# Side-chain swaps in a minibinder for a GH32 C-terminal domain

The target is a GH32 C-terminal domain-containing protein from Sellimonas sp., possibly a single domain of the full protein.

Target sequence: MESGKLEWGKIFLGKKTVRLTVDKISPDGWMLFAGQPDNEAVFSVKENRAELSFLTKTGGASACGGGREKRTGILAGSVKEVEILIDSSIMEIFINGGEMVFTTRIYLQEKERELRASRTGQMRLGVL

The binder is an 83-residue minibinder.

Starting sequence: MKRKEWTSTQEDGYLQLDNGNGYLIQIKLEDDAVYIAVNNLEDDDPDTLFVDLNFLGENGDEVEVEITDEDGETLFVETFRRQ

Here is the predicted structure of the unmutated complex.
Amino acid sequence: MESGKLEWGKIFLGKKTVRLTVDKISPDGWMLFAGQPDNEAVFSVKENRAELSFLTKTGGASACGGGREKRTGILAGSVKEVEILIDSSIMEIFINGGEMVFTTRIYLQEKERELRASRTGQMRLGVL
Amino acid sequence: MKRKEWTSTQEDGYLQLDNGNGYLIQIKLEDDAVYIAVNNLEDDDPDTLFVDLNFLGENGDEVEVEITDEDGETLFVETFRRQ
């Protein structure tokens, strides 16, 4: 495949569980976007704070919860690691070995199984 | 089959890996983000694998990518960057 034909394909992960882990998180934080372009779950961490929110093209209600609700948590210390499991339409986020946990539905069509994240830290993606 | 058929294709800020057995892994560096897509096109129960990303350089414009299997064996390693 040569330049100009190297296209971002529509990709389907099948029925596998996807596990993302990240550590060595920058002081500037780390973000993950997951879901459809017009209905994304947005997860972010910085210092001792974690936040899960939802974006839509219109800025209105998300398919993930019928309404947008930001969830924020404060940890005892800095966020050191994040583990994210995506299985079917469920995303579970474990922070610092489970000190804090977020769970939400996300809706990934077969053609849009991609993850978008900050370009920092040390990331491992497992297809289990 | 895992290591025998890994083929990589690169351009500025973009890496595509194909194992010849249904796995297609695409990694793209844009602005402040990385996109990671993993596709299994033809197998209902593909092998477990891990994709490790180690961001290097200022602003994470260079990344080392390593593919390993469930036993920890390295199947592929390559570094690519965005200018």
């Amino acid at each position: 495949m040569e330049s100009g034909k190297l296209e971002w394909g529509k990709i389907f992960l099948g029925k596998k569980t996807v596990r993302l882990t990240v550590d060595k998180i920058s002081p500037d934080g780390w973000m993950l976007f997951a879901g459809q372009p017009d209905n994304e779950a947005v997860f972010s961490v910085k210092e001792n704070r974690a936040e899960l929110s939802f974006l839509t093209k219109t800025g209105g209600a998300s398919a993930c919860g019928g309404g947008r609700e930001k969830r924020t948590g404060i940890l005892a210390g800095s966020v050191k690691e994040v583990e994210i499991l995506i299985d079917s339409s469920i995303m579970e986020i474990f922070i610092n070995g489970g000190e804090m946990v977020f769970t939400t539905r996300i809706y990934l069509q077969e053609k849009e199984r991609e993850l978008r994240a900050s370009r920092t830290g040390q990331m491992r993606l497992g297809v289990l | 089959m895992k290591r025998k058929e890994w083929t990589s294709t690169q351009e500025d800020g973009y890496l595509q890996l194909d194992n010849g057995n249904g796995y297609l892994i695409q990694i793209k560096l844009e602005d402040d983000a990385v996109y990671i897509a993993v596709n299994n096109l033809e197998d209902d129960d593909p092998d477990t694998l891990f994709v490790d990303l180690n961001f290097l350089g200022e602003n994470g414009d260079e990344v080392e990518v390593e593919i390993t299997d469930e036993d920890g064996e390295t199947l592929f390693v390559e570094t690519f960057r965005r200018q």

The target's site includes a loop from Gly4 to Leu13 and two strands, Leu115 to Ser118 and Gln122 to Val127, joined by a turn carrying Arg119. The binder's fourth and fifth strands pair with these strands through backbone hydrogen bonds.

All structures and outcomes here are computed predictions, and none comes from an assay. Every swap is made in the binder, starting from the best version so far, called the working design.

## Leucine in place of Ile27 and Asp32

Ile27 grazes target Trp8, and loop residue Asp32 skims target Ala117 to Arg119. What does leucine do at both positions?

Prediction: The design comes out behind and is dropped. Both leucines stay marginal, while other binder contacts with target Leu6, Trp8 and Arg116 disappear. The added hydrophobic surface seems to find little to cover.

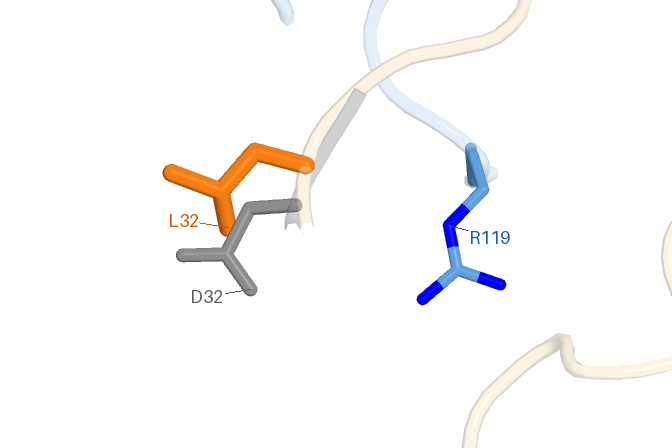
Leucine in place of Asp32 near target Arg119, with the old side chain gray, the new one orange and target residues blue. The close-ups each come from a single predicted structure, whose polar contacts are dashed; the discussion ignores those that don't recur across predictions.

## Phenylalanine in place of Tyr14, glutamine in place of Ala33

Tyr14, on the second strand, rests against target Leu6 and Trp8, and Ala33, on the fourth, meets target Arg116. How does this pair fare?

Prediction: The calculation favors it, and it becomes the working design. Phe14 keeps the ring's contacts and adds target Glu7. Gln33 hydrogen-bonds to target Arg116 and reaches the target's Phe33. The longer polar side chain plausibly helps, though either swap could be responsible.

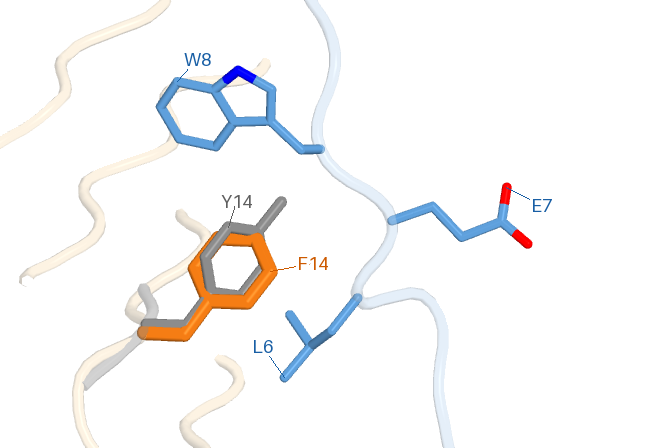
Phenylalanine in place of Tyr14 beside target Leu6, Glu7 and Trp8.

## Arginine in place of Leu49

Leu49, on the fifth strand, pairs through its backbone with target Val127. What happens with a charged side chain here?

Prediction: This design falls behind and is set aside. The backbone bond survives, but arginine adds no contact, and target Val127 touches binder Tyr23 instead of Val38. Leucine may better support the surrounding hydrophobic packing.

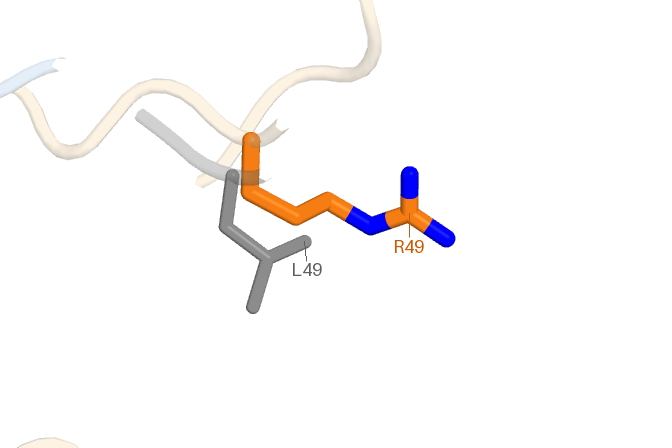
Arginine in place of Leu49, with no target residue close enough to draw.

## Glutamine in place of Phe55

Phe55, on the fifth strand, lies against target Arg119, Thr120 and Met123. How does an amide compare with the ring?

Prediction: It is strongly disfavored, so Phe55 stays. The calculation cannot place the binder reliably. Glutamine probably fails to replace the ring's broad nonpolar contact with methionine and the arginine's carbon chain.

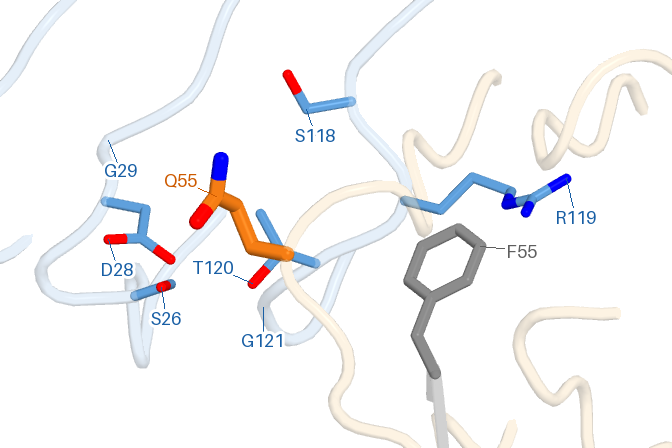
Glutamine in place of Phe55, overlaid on the earlier pose near target Ser118, Arg119 and Thr120.

## Valine in place of Leu29

Leu29, on the third strand, leans on target Arg119. What does a shorter, branched residue do?

Prediction: Valine comes out behind, and leucine remains. Val29 still meets target Arg119, and binder Asp32 gains a backbone bond to that arginine, so the contacts do not explain the result.

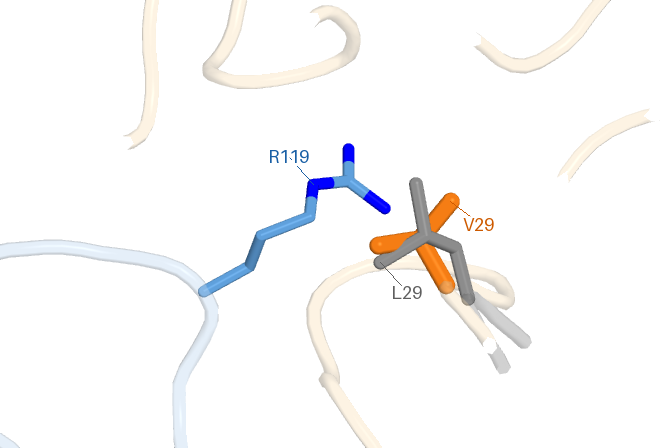
Valine in place of Leu29 beside target Arg119.

## Alanine in place of Lys28, glutamate in place of Phe55

Lys28, on the third strand, lies along target Trp8, while Phe55 covers the target's Arg119 turn and Met123. What follows when both change?

Prediction: The design lands far behind and is discarded. No dependable binding arrangement emerges. Removing the ring could be enough, as glutamine suggests, so the cost of shortening Lys28 is unknown.

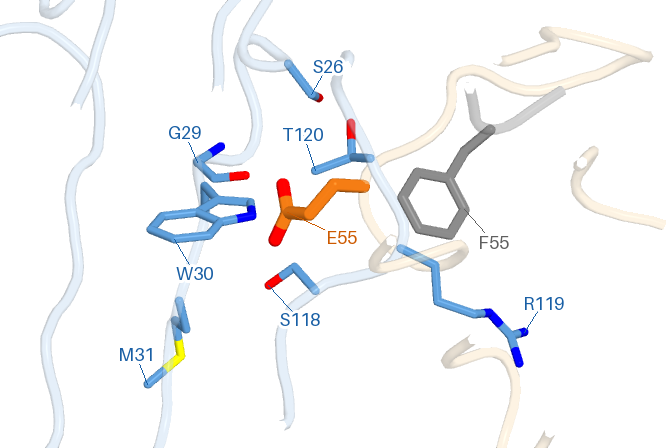
Glutamate in place of Phe55, overlaid on the earlier pose near target Met31, Arg119 and Thr120.

## Serine in place of Asp52, isoleucine in place of Leu53

On the fifth strand, Asp52 forms a salt bridge with target Arg124, and Leu53 meets target Met123 through backbone and side chain. How do these swaps compare?

Prediction: The calculation disfavors the pair, and neither is kept. Ile53 preserves leucine's contacts, but Ser52 only brushes target Met123 and Arg124. The missing charge pair is the likelier cause.

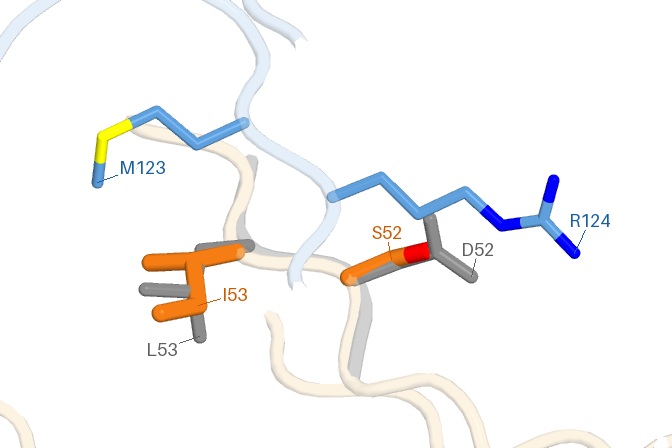
Serine in place of Asp52 and isoleucine in place of Leu53 beside target Met123 and Arg124.

## Arginine in place of Ile36

Ile36, on the fourth strand, shares a backbone hydrogen bond with target Leu115. What does arginine do here?

Prediction: It comes out far behind, and Ile36 stays. The binder's placement becomes uncertain. A long, charged side chain may be hard to bury where the strands meet, disturbing their pairing.

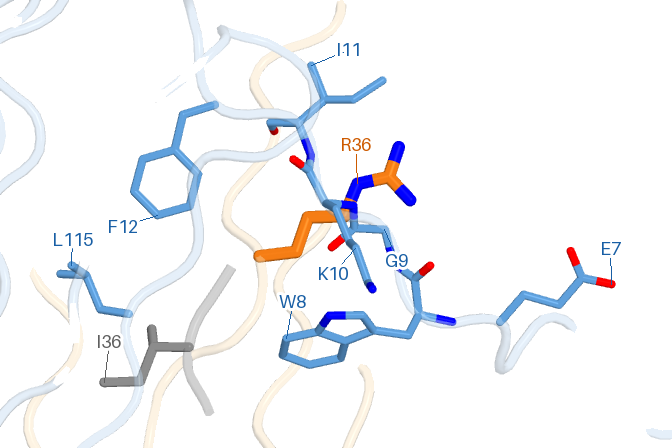
Arginine in place of Ile36, overlaid on the earlier pose near target Trp8, Ile11 and Leu115.

## Valine in place of Phe50

Phe50, on the fifth strand, spans target Arg124, Gly126 and Leu128. How does a smaller hydrophobic residue fare?

Prediction: The swap is disfavored and dropped. Val50 reaches only target Arg124. Glycine has no side chain, so target Gly126 probably leaves a hollow that a ring fills better.

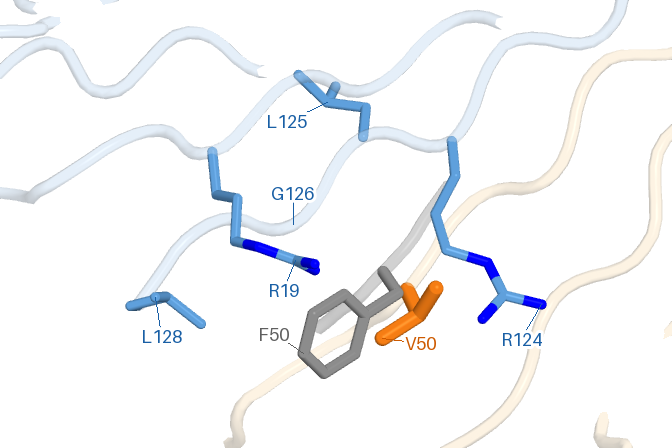
Valine in place of Phe50 near target Arg124, Gly126 and Leu128.

## Arginine in place of Gly60

Loop residue Gly60 hydrogen-bonds through its backbone to target Arg119. What happens when it gains a long side chain?

Prediction: This design comes out ahead and becomes the working design. Arg60 keeps that bond, adds another to the backbone of target Arg119, and lies against both that residue and target Thr120. These gains apparently outweigh the like charges and some lost contacts from binder Leu29, Phe55 and Asn59.

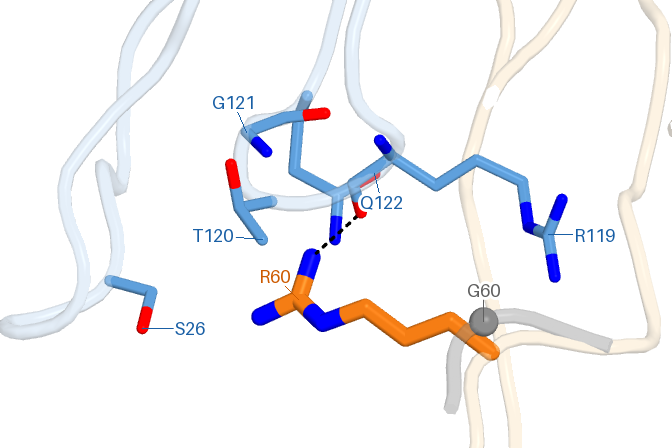
Arginine in place of Gly60 beside target Arg119, Thr120 and Gly121.

## Aspartate in place of Asn39, isoleucine in place of Leu53

In the working design, Asn39 on the fourth strand grazes target Lys10 and Phe12, and Leu53 holds target Met123 only through the backbone. What do these swaps bring?

Prediction: The pair is favored, and both carry forward. Asp39 settles against target Ile11, and Ile53 adds side-chain contact with target Met123. Closer packing may explain the gain, though neither swap is isolated. Isoleucine's presence here also supports blaming the earlier setback on Ser52.

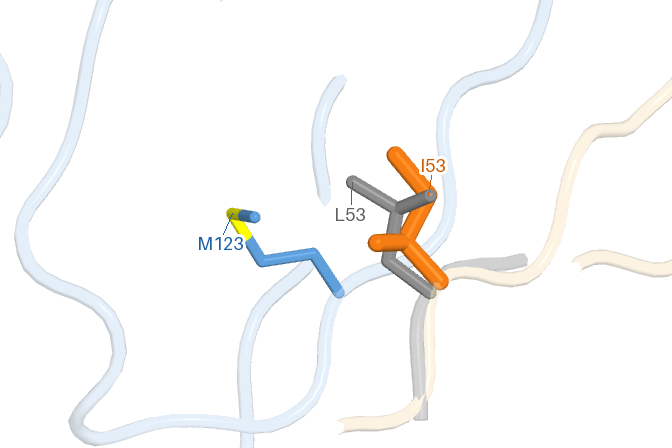
Isoleucine in place of Leu53 beside target Met123.

## Phenylalanine in place of Thr9, lysine in place of Phe55

Thr9, on the first strand, touches target Leu6. Phe55 contacts target Arg119 and Met123, and its backbone bonds to target Gln122. How does this combination do?

Prediction: It trails by a wide margin and is dropped. Phe9 meets target Ser3 and Gly4 instead, Lys55 makes no lasting contact, and hydrogen bonds to the target's Leu6 and Glu7 backbone vanish. Losing the Phe55 ring is again a likely contributor.

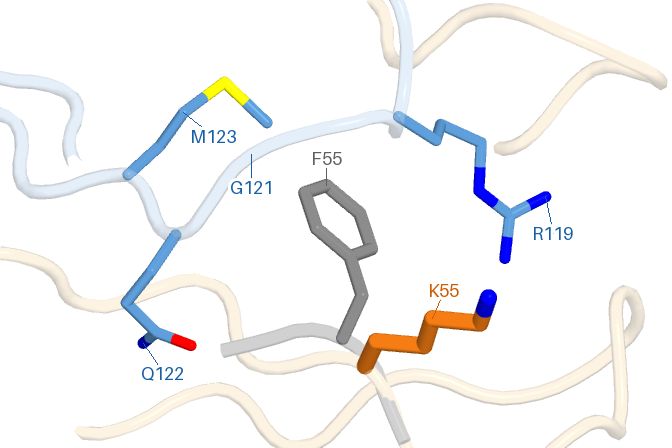
Lysine in place of Phe55 near target Arg119, Gln122 and Met123.

## Histidine in place of Leu41, aspartate in place of Val51

Loop residue Leu41 has no consistent target contact, while Val51, on the fifth strand, pairs with the backbone of target Leu125. What is the effect of making both polar?

Prediction: The calculation strongly disfavors the design, and it is discarded. His41 stays unengaged, and Asp51 loses the pairing. The strand slips along the target, with binder Ile53 now bonding to Leu125 and binder Phe55 to Met123. Aspartate, a poor strand former, is the likelier cause.

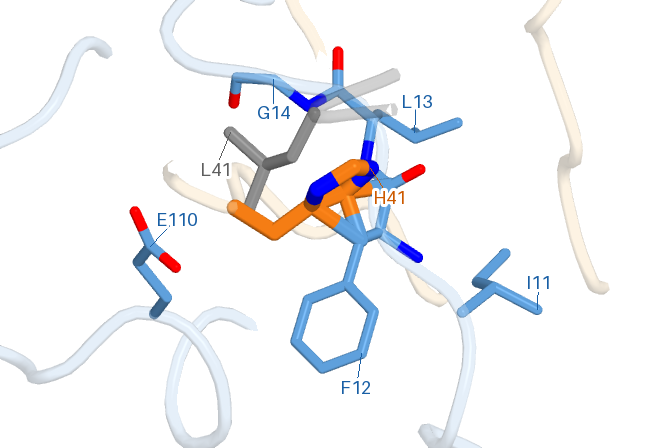
Histidine in place of Leu41 near target Ile11, Phe12 and Leu13, with the old binder overlaid on the new pose.

## Asparagine in place of Gln33

Gln33 hydrogen-bonds to target Arg116 and also touches the target's Phe33 and Ala117. What changes with an amide one carbon shorter?

Prediction: The design comes out far behind, so Gln33 stays. Asn33 holds no stable target contact, and the binder shifts position. Glutamine's extra reach appears to matter.

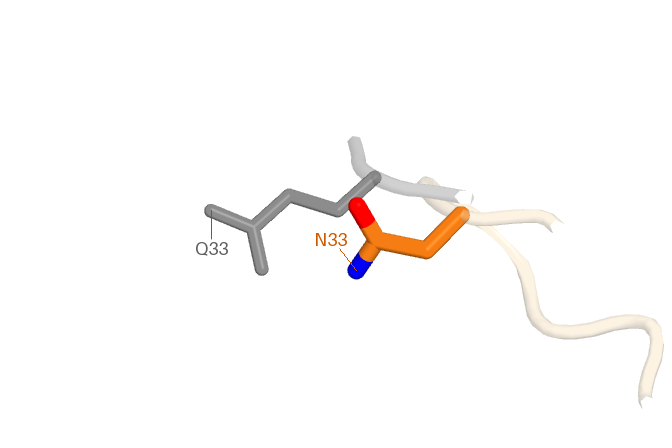
Asparagine in place of Gln33, with the old binder overlaid on the new pose and no target residue close enough to draw.

## Glutamate in place of Leu29, histidine in place of Asn54

Leu29 now only brushes target Arg119, and Asn54, on the fifth strand, skims target Gln122. How do these replacements fare?

Prediction: They are heavily disfavored and set aside. Glu29 forms a salt bridge with target Arg119, and His54 rests on target Gln122, but binder Asp31 loses its bond to Arg119 and binder Glu11 loses contacts with target Lys5 and Leu6. Perhaps a charge at position 29 unsettles the binder's own packing.

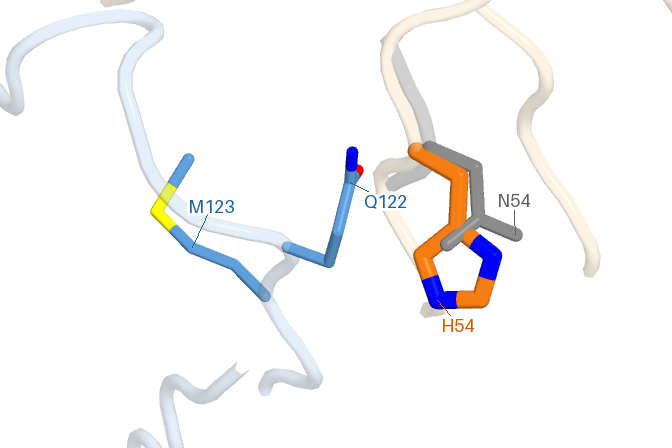
Histidine in place of Asn54 beside target Gln122 and Met123.

## Tyrosine in place of Ile27, phenylalanine in place of Val51

Ile27, on the third strand, grazes target Trp8, and Val51 pairs with target Leu125. What do aromatic rings do here?

Prediction: This design finishes well behind and is dropped. Phe51 keeps the pairing and adds contact with target Leu125, but Tyr27 finds no regular partner, and binder contacts with target Leu6 and Glu7 are lost. One or both rings may crowd the binder's core.

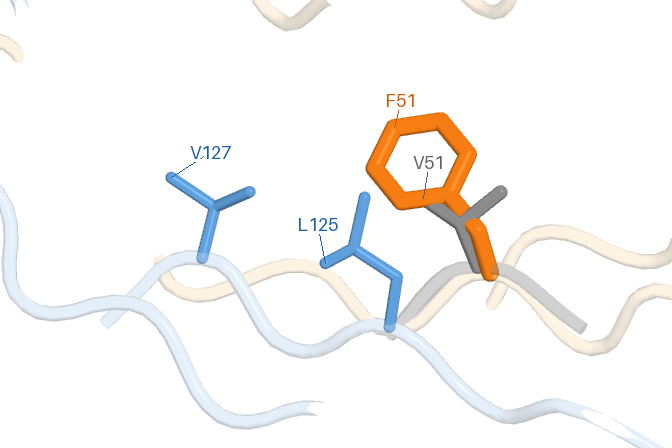
Phenylalanine in place of Val51 beside target Leu125 and Val127.

## Tryptophan in place of Asp32, asparagine in place of Arg82

Asp32 skims target Ala117 to Arg119, and loop residue Arg82 sits near the like charge of target Arg119. What comes of changing both?

Prediction: The pair is strongly disfavored, and the working design stands. Trp32 meets the target's Phe33 and Ser118 and bonds to its Arg119 backbone, while Asn82 removes the like-charge pairing. However, binder Glu11 and Asn59 lose contacts. The local changes do not explain so large a drop.

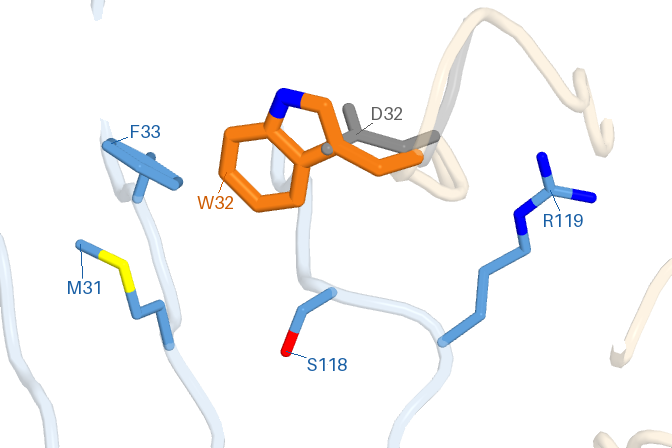
Tryptophan in place of Asp32 near target Phe33, Ser118 and Arg119.

## Glutamate in place of Lys28 and Asp52

Lys28 lies along target Trp8, and Asp52 forms its salt bridge with target Arg124. What does glutamate do at both positions?

Prediction: The design comes out far behind and is not kept. No trustworthy complex emerges. Reversing the charge beside the tryptophan ring may be costly, as may lengthening the acid, but the effects cannot be separated.

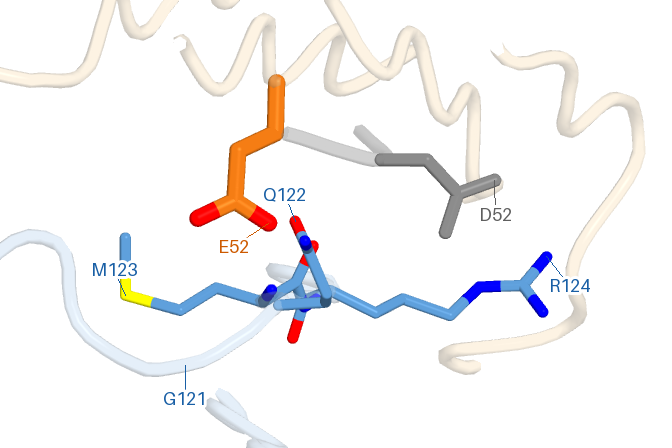
Glutamate in place of Asp52, overlaid on the earlier pose near target Gln122, Met123 and Arg124.

## What the target wants from a binder

The best design overall carries Phe14, Gln33, Asp39, Ile53 and Arg60. It comes out far ahead of the start in the prediction, with a confidently modelled interface.

Final sequence: MKRKEWTSTQEDGFLQLDNGNGYLIQIKLEDDQVYIAVDNLEDDDPDTLFVDINFLGENRDEVEVEITDEDGETLFVETFRRQ

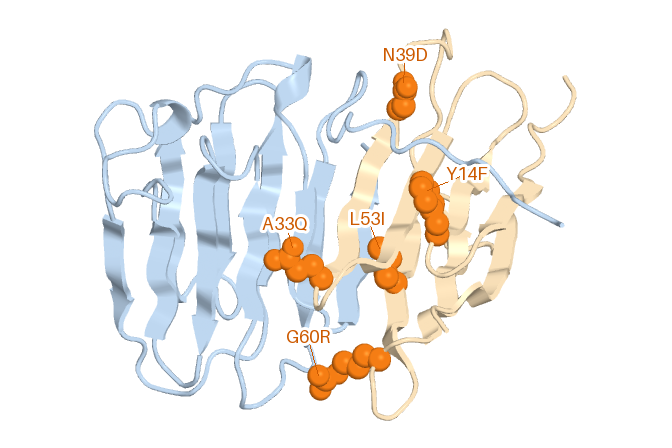
The final complex, with the target pale blue, the binder pale orange and the side chains that differ from the start as orange spheres.

The predictions favor intact strand pairing: binder Val34 and Ile36 with target Ala117 and Leu115, and binder Leu49, Val51 and Ile53 with target Val127, Leu125 and Met123. Aliphatic side chains appear to suit these positions.

Around this framework, they favor aromatic rings at binder position 55, against target Arg119 and Met123, and at position 50, over target Gly126. Glutamine at 33 reaches target Arg116, and arginine at 60 engages the target's Arg119 turn. With weaker evidence from paired swaps, they also favor Asp52 opposite target Arg124, Phe14 and Lys28 against target Trp8, and Asp39 by target Ile11.

The calculations argue against polar replacements for Phe55, charges at binder positions 36, 49 and probably 51, and shorter side chains at 29, 33 and 50. New local contacts are not favored for their own sake, since several designs gain them and still fall far behind while losing contacts with the target's Leu6 loop.